# Fitting a helical minibinder to BtgA

A tryptophan stood out from the helical binding site on BtgA, a protein from Bacteroidales, and both helices of a 73-residue minibinder leaned against it. All structures here were computed, and the effect of each swap was inferred from those predictions rather than measured.

Target sequence: MAITTISVDTETAAKLDRLAKANKVAKKEYISYALNYFEKYGINPVKHESPAQEMQTLIKRVNQIVAFIRKQEQEVLHPLCEATTVTNAKIENALPDLLTVKRFEGFMDALDESMKWQEQKWDEREKRLEIMYERLSKLFEILEQFEQ

Starting binder: MERLKRLLREIIRLNTRLSRLIKEYLRAPSLDEALRINDEIIETPNENRFVGHEAIRVAKRVLREMRRRGGGS

This is the structural model for those sequences.
């Protein structure tokens, strides 16, 4: 394979020497790795002045999505947490006083209603998470294309 | 009746656990920790559903016995 030479200024040569030594490779190997990196990921260093800045922007967007999901979860889970407390209180109040048919029936109806309400809300949460997860999966597919 | 009371106490235990897990989930400092806690949250409502359905079924049997003895009519 033919070998060619290039001339660089002393400051560029010093940078190359420092980078190659820090990564324990020859200067020519470091150049090859760097060019392969730019080509593999479609990075044009002449046009892309800050790849780290672009990555920080992407991380910020992902964190915003996570925060939105956490906010939605707060609105769904807060009523469910309250319902568990209320249901426990109803059970505690009823346990010593299940002596008459009427009181027993009232307790059964209240418990059944509370449990059906909670079951419905857990099912609604599952559907919401499924939608949010699907949206994240589509975003992940986009990110995989960018990283090619 | 005693079986019903045991089932009701089990519901109290599961609800208490679920309330604790929800609070931990909502205050989790990272996504990884929140997802780990969510795995426990998903399991608990299914247990609560099974115990609750059994409690209602047993309660119906207790109610029929109360009506048979109390009324005789």
């Amino acid at each position: 394979m033919a070998i060619t030479t290039i001339s660089v200024d002393t400051e560029t040569a010093a940078k190359l020497d420092r980078l190659a030594k820090a990564n324990k490779v020859a200067k020519k190997e470091y150049i090859s790795y760097a060019l392969n990196y730019f080509e593999k990921y479609g990075i044009n260093p002449v046009k892309h002045e800050s790849p780290a800045q672009e990555m920080q922007t992407l991380i910020k967007r992902v964190n915003q999505i996570v925060a939105f999901i956490r906010k939605q979860e707060q609105e769904v889970l807060h009523p469910l947490c309250e319902a568990t407390t209320v249901t426990n209180a109803k059970i505690e109040n009823a346990l010593p006083d299940l002596l008459t048919v009427k009181r027993f029936e009232g307790f059964m109806d209240a418990l059944d209603e509370s449990m059906k309400w909670q079951e419905q809300k857990w099912d609604e949460r599952e559907k919401r998470l499924e939608i949010m997860y699907e949206r994240l999966s589509k975003l992940f597919e986009i990110l995989e294309q960018f990283e090619q | 009746m005693e079986r019903l009371k045991r089932l009701l106490r089990e519901i109290i235990r599961l609800n208490t656990r679920l309330s604790r897990l929800i609070k931990e989930y909502l205050r989790a400092p990272s996504l990884d920790e929140a997802l780990r806690i969510n795995d426990e949250i998903i399991e608990t409502p299914n247990e609560n559903r099974f115990v609750g359905h059994e409690a209602i079924r047993v309660a119906k049997r207790v109610l029929r016995e109360m009506r048979r003895r109390g009324g005789g009519s």

That tryptophan, the target's W122, met the binder's L18, I22, I41 and P45. Each design was built on, and compared with, the best one so far, called the template.

## The phenylalanine patch and the first helix

When L8V+A59L was modeled, the complex was greatly destabilized. The binder's L8 had rested on the target's L95 and F107, and A59 on the target's F104 and M108. No reliable placement emerged afterward, so a gap at position 8 and crowding at 59 were only possible explanations.

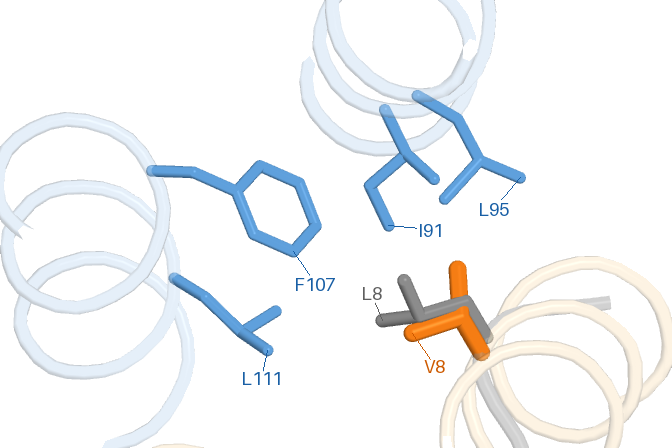
L8V near the target's L95 and F107, with the old side chain gray, the new one orange and target residues blue. Only one of the repeated predictions is pictured each time, with dashes for its possible hydrogen bonds; only those that persist from model to model count as bonds in the text.

Think of I22D+L31F as a large downgrade to predicted binding. I22 had nestled among the target's L77, L80, C81 and W122. Aspartate hydrogen-bonded to the target's H78 but let go of L80 and W122. Burying a charge is costly, which may have outweighed the new reach of F31 to the target's Y133, L136 and F140.

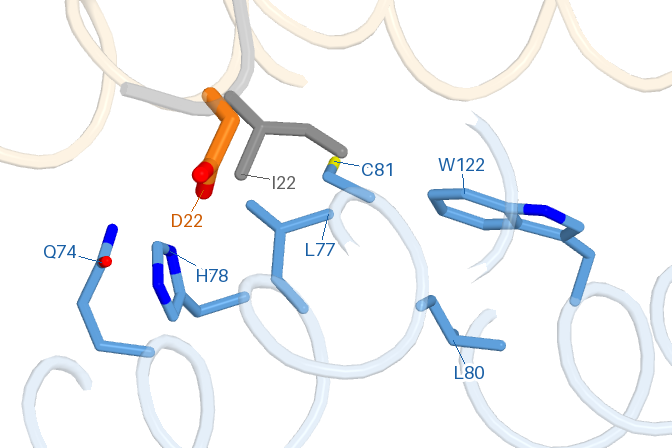
I22D among the target's L77, H78, L80 and W122.

With I12M+A59G, predicted affinity increased, and this design became the template. Methionine kept isoleucine's contacts with the target's N88 and I91 and extended to E92, while glycine only grazed the target's F104 and M108. Either longer reach or reduced bulk could have helped.

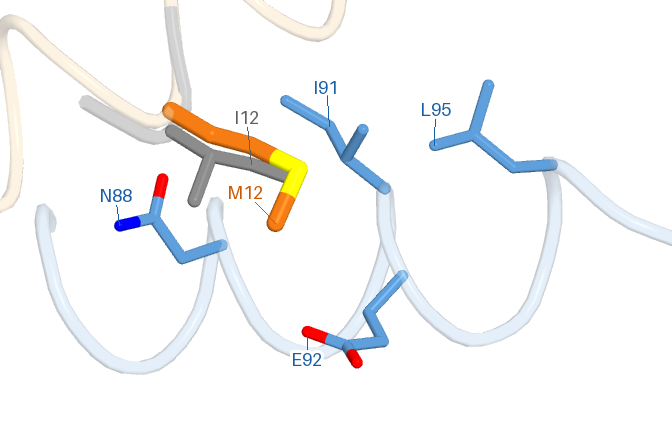
I12M beside the target's N88, I91 and E92.

Modeling L26K+R67F destabilized the complex. L26 had lain across the target's E73, Q74, L77 and H78, of which lysine kept only Q74. F67 touched the target's V101 but gave up arginine's salt bridge to its E105. Both losses were plausible causes.

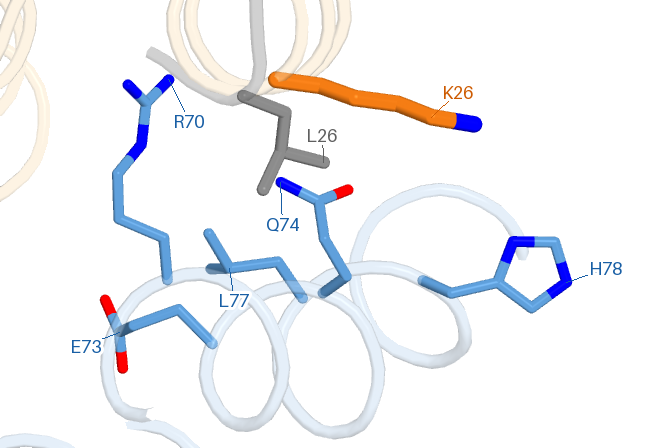
L26K near the target's E73, Q74, L77 and H78.

## Around the tryptophan

L18A+Y25H amounted to a downgrade in predicted binding. A18 still touched the target's W122, although the binder's I22 no longer did. H25 retained tyrosine's packing against the target's E73 and L77 but lost the hydrogen bonds to E73 and R70, suggesting a looser fit.

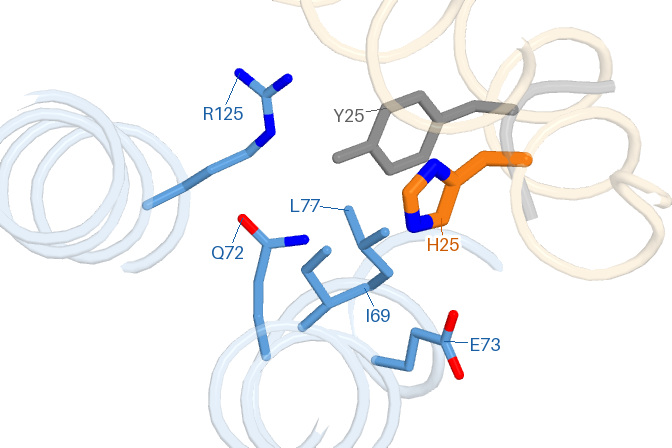
Y25H beside the target's E73 and L77.

With L18F+G59Y, affinity was predicted to fall sharply. Leucine had met the target's W122 and glycine had skimmed its F104 and M108, but the new binder could not be placed with confidence. Both designs that put a large residue at position 59 ended this way, hinting at limited room, though each carried another swap.

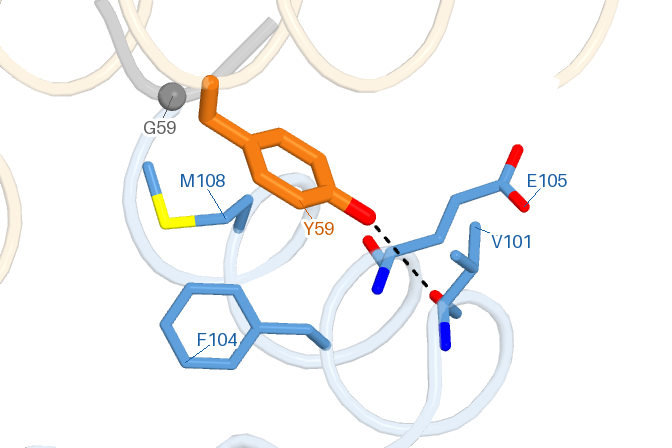
G59Y near the target's F104 and M108.

When I22V+G71S was modeled, the complex was essentially unaffected, and the template stayed. Valine held the target's L77 and C81 without reaching L80 or W122, so a smaller branched hydrophobe seemed tolerable. Neither glycine nor serine at binder position 71 made a lasting contact.

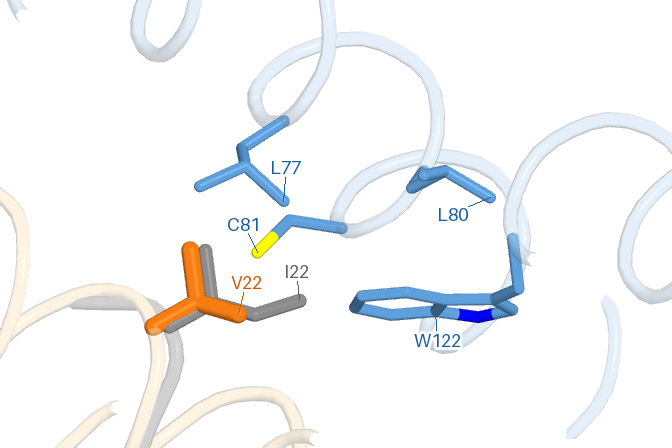
I22V among the target's L77, L80, C81 and W122.

Count I22L+L26A as a predicted downgrade. L22 preserved most of isoleucine's contacts, missing the target's L80, while A26 merely brushed the target's R70 and Q74. Removing the broad nonpolar surface of L26 was a likely cost, but the altered shape at 22 could have contributed.

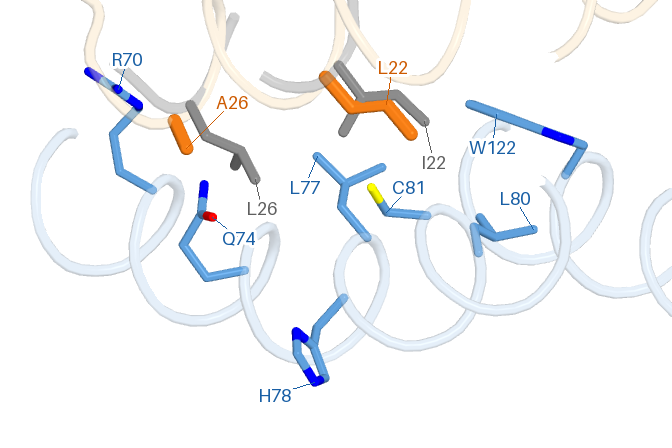
I22L+L26A near the target's Q74, L77, L80 and W122.

## The polar middle and its flanks

With L4F+N15H, predicted affinity rose, and both swaps entered the template. Where leucine had met only the target's F104, F4 also reached L98, F107 and M108, a hydrophobic cluster suited to an aromatic ring. H15 kept asparagine's contacts with the target's T84 and N88, adding packing against T87 and a hydrogen bond to Q118. Either swap might have driven the gain.

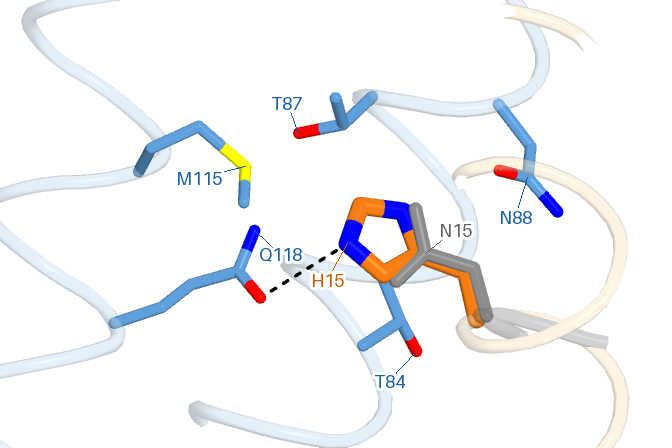
N15H among the target's T84, T87, N88 and Q118.

Modeling H15N+R49K left the complex about as stable, so the template stood. Asparagine surrendered the target's T87 and Q118. Lysine stayed against the target's E119 but lacked arginine's salt bridge to D123. None of the lost contacts appeared essential.

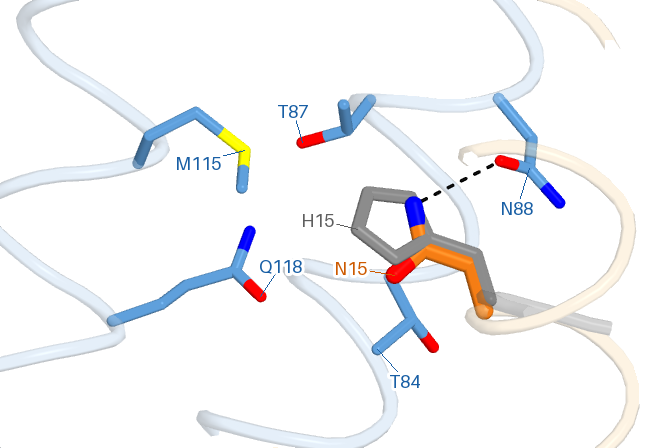
H15N near the target's T87, N88 and Q118.

Think of S19G+G71L as neutral for predicted binding; it was not kept. Serine had only skimmed the target's C81, T84 and T85, so glycine had little to lose. L71 formed a hydrogen bond, backbone to backbone, with the target's V101, to no evident net benefit.

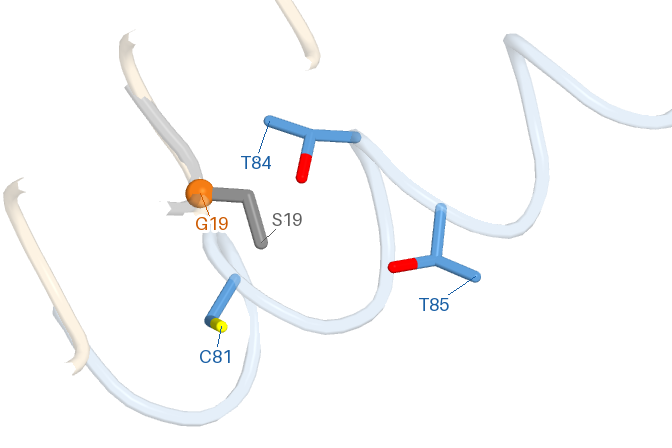
S19G beside the target's C81, T84 and T85.

With H15N+S19G, expected affinity stayed put, as did the template. N15 still hydrogen-bonded to the target's N88, and G19, like serine, made only glancing contact. This second tolerated return to asparagine pointed toward F4 as the source of the earlier gain, although L4F was never modeled alone.

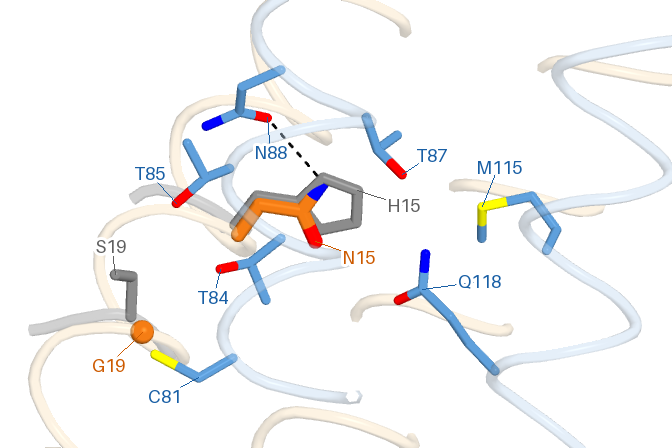
H15N+S19G near the target's C81, T84, N88 and Q118.

## The second helix and the tail

When Y25H+L63A was modeled, the complex lost stability. H25 preserved packing against the target's E73 and L77 and hydrogen-bonded to E73. L63 had covered the target's F104 and E105, whereas alanine reached only F104. Thinner packing there may have mattered, but both designs containing Y25H fell behind, so neither swap could be cleared.

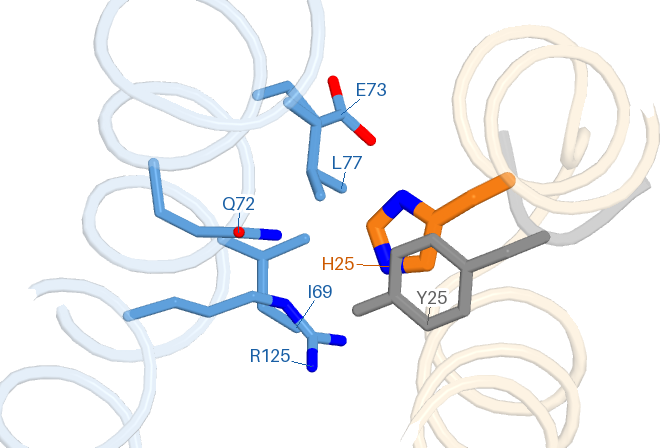
Y25H near the target's I69, E73 and L77.

R49K+G71L came out neutral for predicted binding and was set aside. Lysine again dropped the salt bridge to the target's D123, and the previously free position 71 again bonded to the backbone of the target's V101. These effects were presumably small or offsetting.

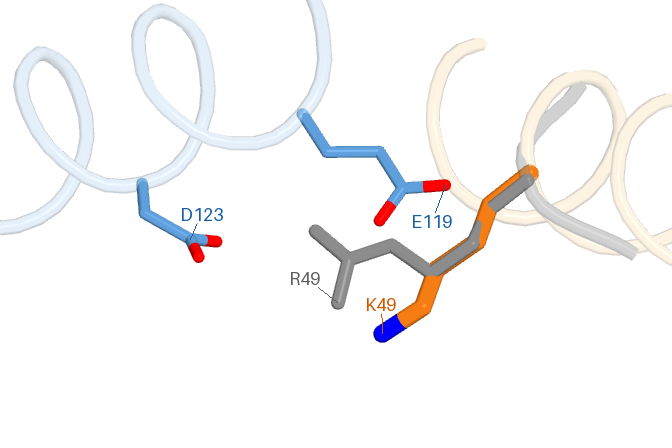
R49K beside the target's E119 and D123.

With G71L+G72H, affinity was predicted to hold steady, and the template was retained. The glycines had no steady partners, and their replacements only brushed the target around V101. The tail was probably too mobile to profit from larger side chains.

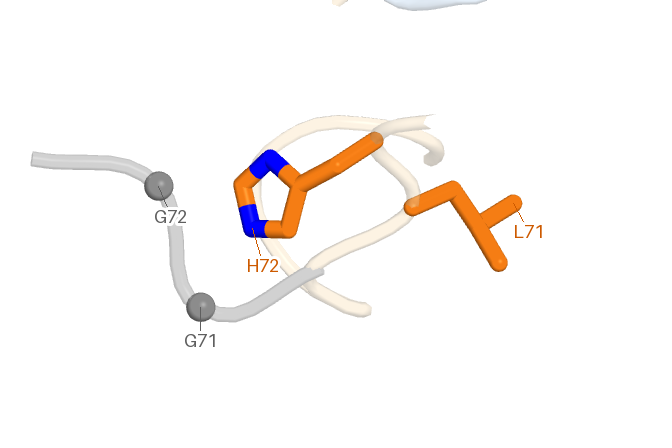
G71L+G72H, with the old binder overlaid on the new pose and no target residue near enough to draw.

## Back along the first helix

Modeling K23R+L31R made no real difference to the complex's stability, and neither swap was kept. R23 lay against the target's C81 as lysine had, a natural exchange between long, positive side chains. Binder position 31 had no persistent contact in this template or after the swap.

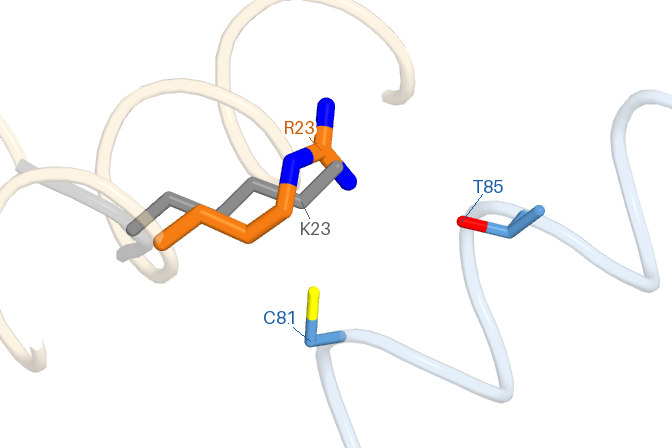
K23R near the target's C81 and T85.

Read I22E+L26K as a downgrade to predicted binding. Glutamate hydrogen-bonded to the target's H78 but abandoned L77, L80 and W122. K26 touched the target's Q74 in place of E73 and H78. As with aspartate at 22, a polar bond seemed poor compensation for hydrophobic packing, though L26K had also appeared in an earlier setback.

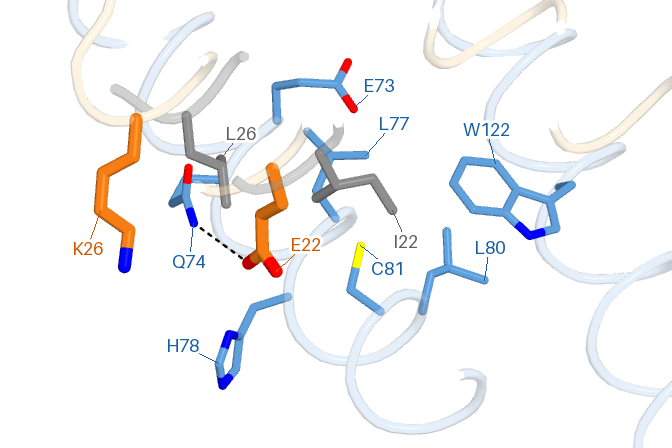
I22E+L26K among the target's Q74, L77, H78 and W122.

With M12I+R49M, computed affinity stayed about level, leaving the template in place. Isoleucine lost the target's E92 but held N88 and I91, while M49 lay along the target's E119 without a salt bridge. Neither the extra reach at 12 nor the charge at 49 seemed necessary.

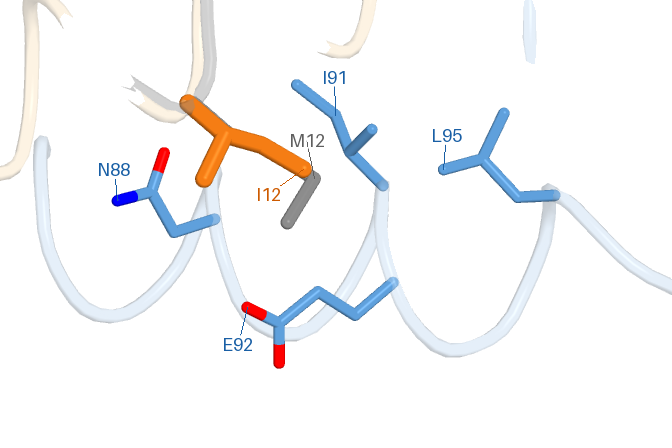
M12I beside the target's N88, I91 and E92.

## The whole interface

The best design carried L4F+I12M+N15H+A59G and was predicted to bind far better than the start, with a confidently modeled interface.

Its sequence: MERFKRLLREIMRLHTRLSRLIKEYLRAPSLDEALRINDEIIETPNENRFVGHEAIRVGKRVLREMRRRGGGS

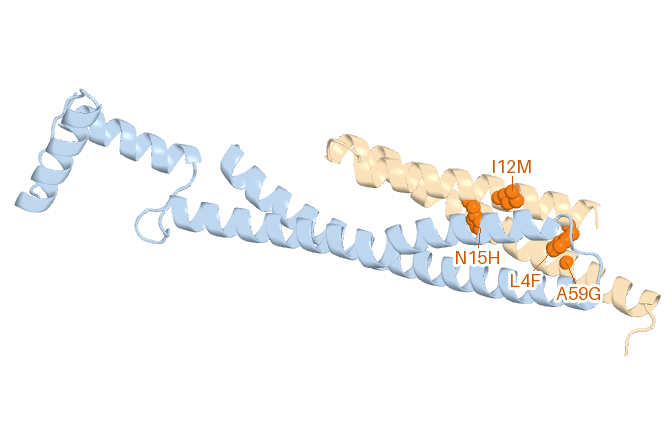
The whole complex, with the target pale blue, the binder pale orange and side chains that differ from the start as orange spheres.

The predictions favored hydrophobic anchors at both ends of the site. Around the target's F104, F107 and M108, that meant an aromatic residue at binder position 4, leucines at 8 and 63, and glycine or alanine at 59. Around the target's L77, H78 and W122, it meant isoleucine or valine at binder position 22, tyrosine at 25, and leucines at 18 and 26. Between the anchors, histidine or asparagine at 15 hydrogen-bonded to the target's N88, with methionine or isoleucine at 12 alongside.

Binder positions 19, 23 and 49 and the tail tolerated the swaps tried. Because swaps came in pairs, individual blame remained an inference, but the predictions favored avoiding bulk at 59, acidic residues at 22, histidine at 25, and lysine or alanine at 26.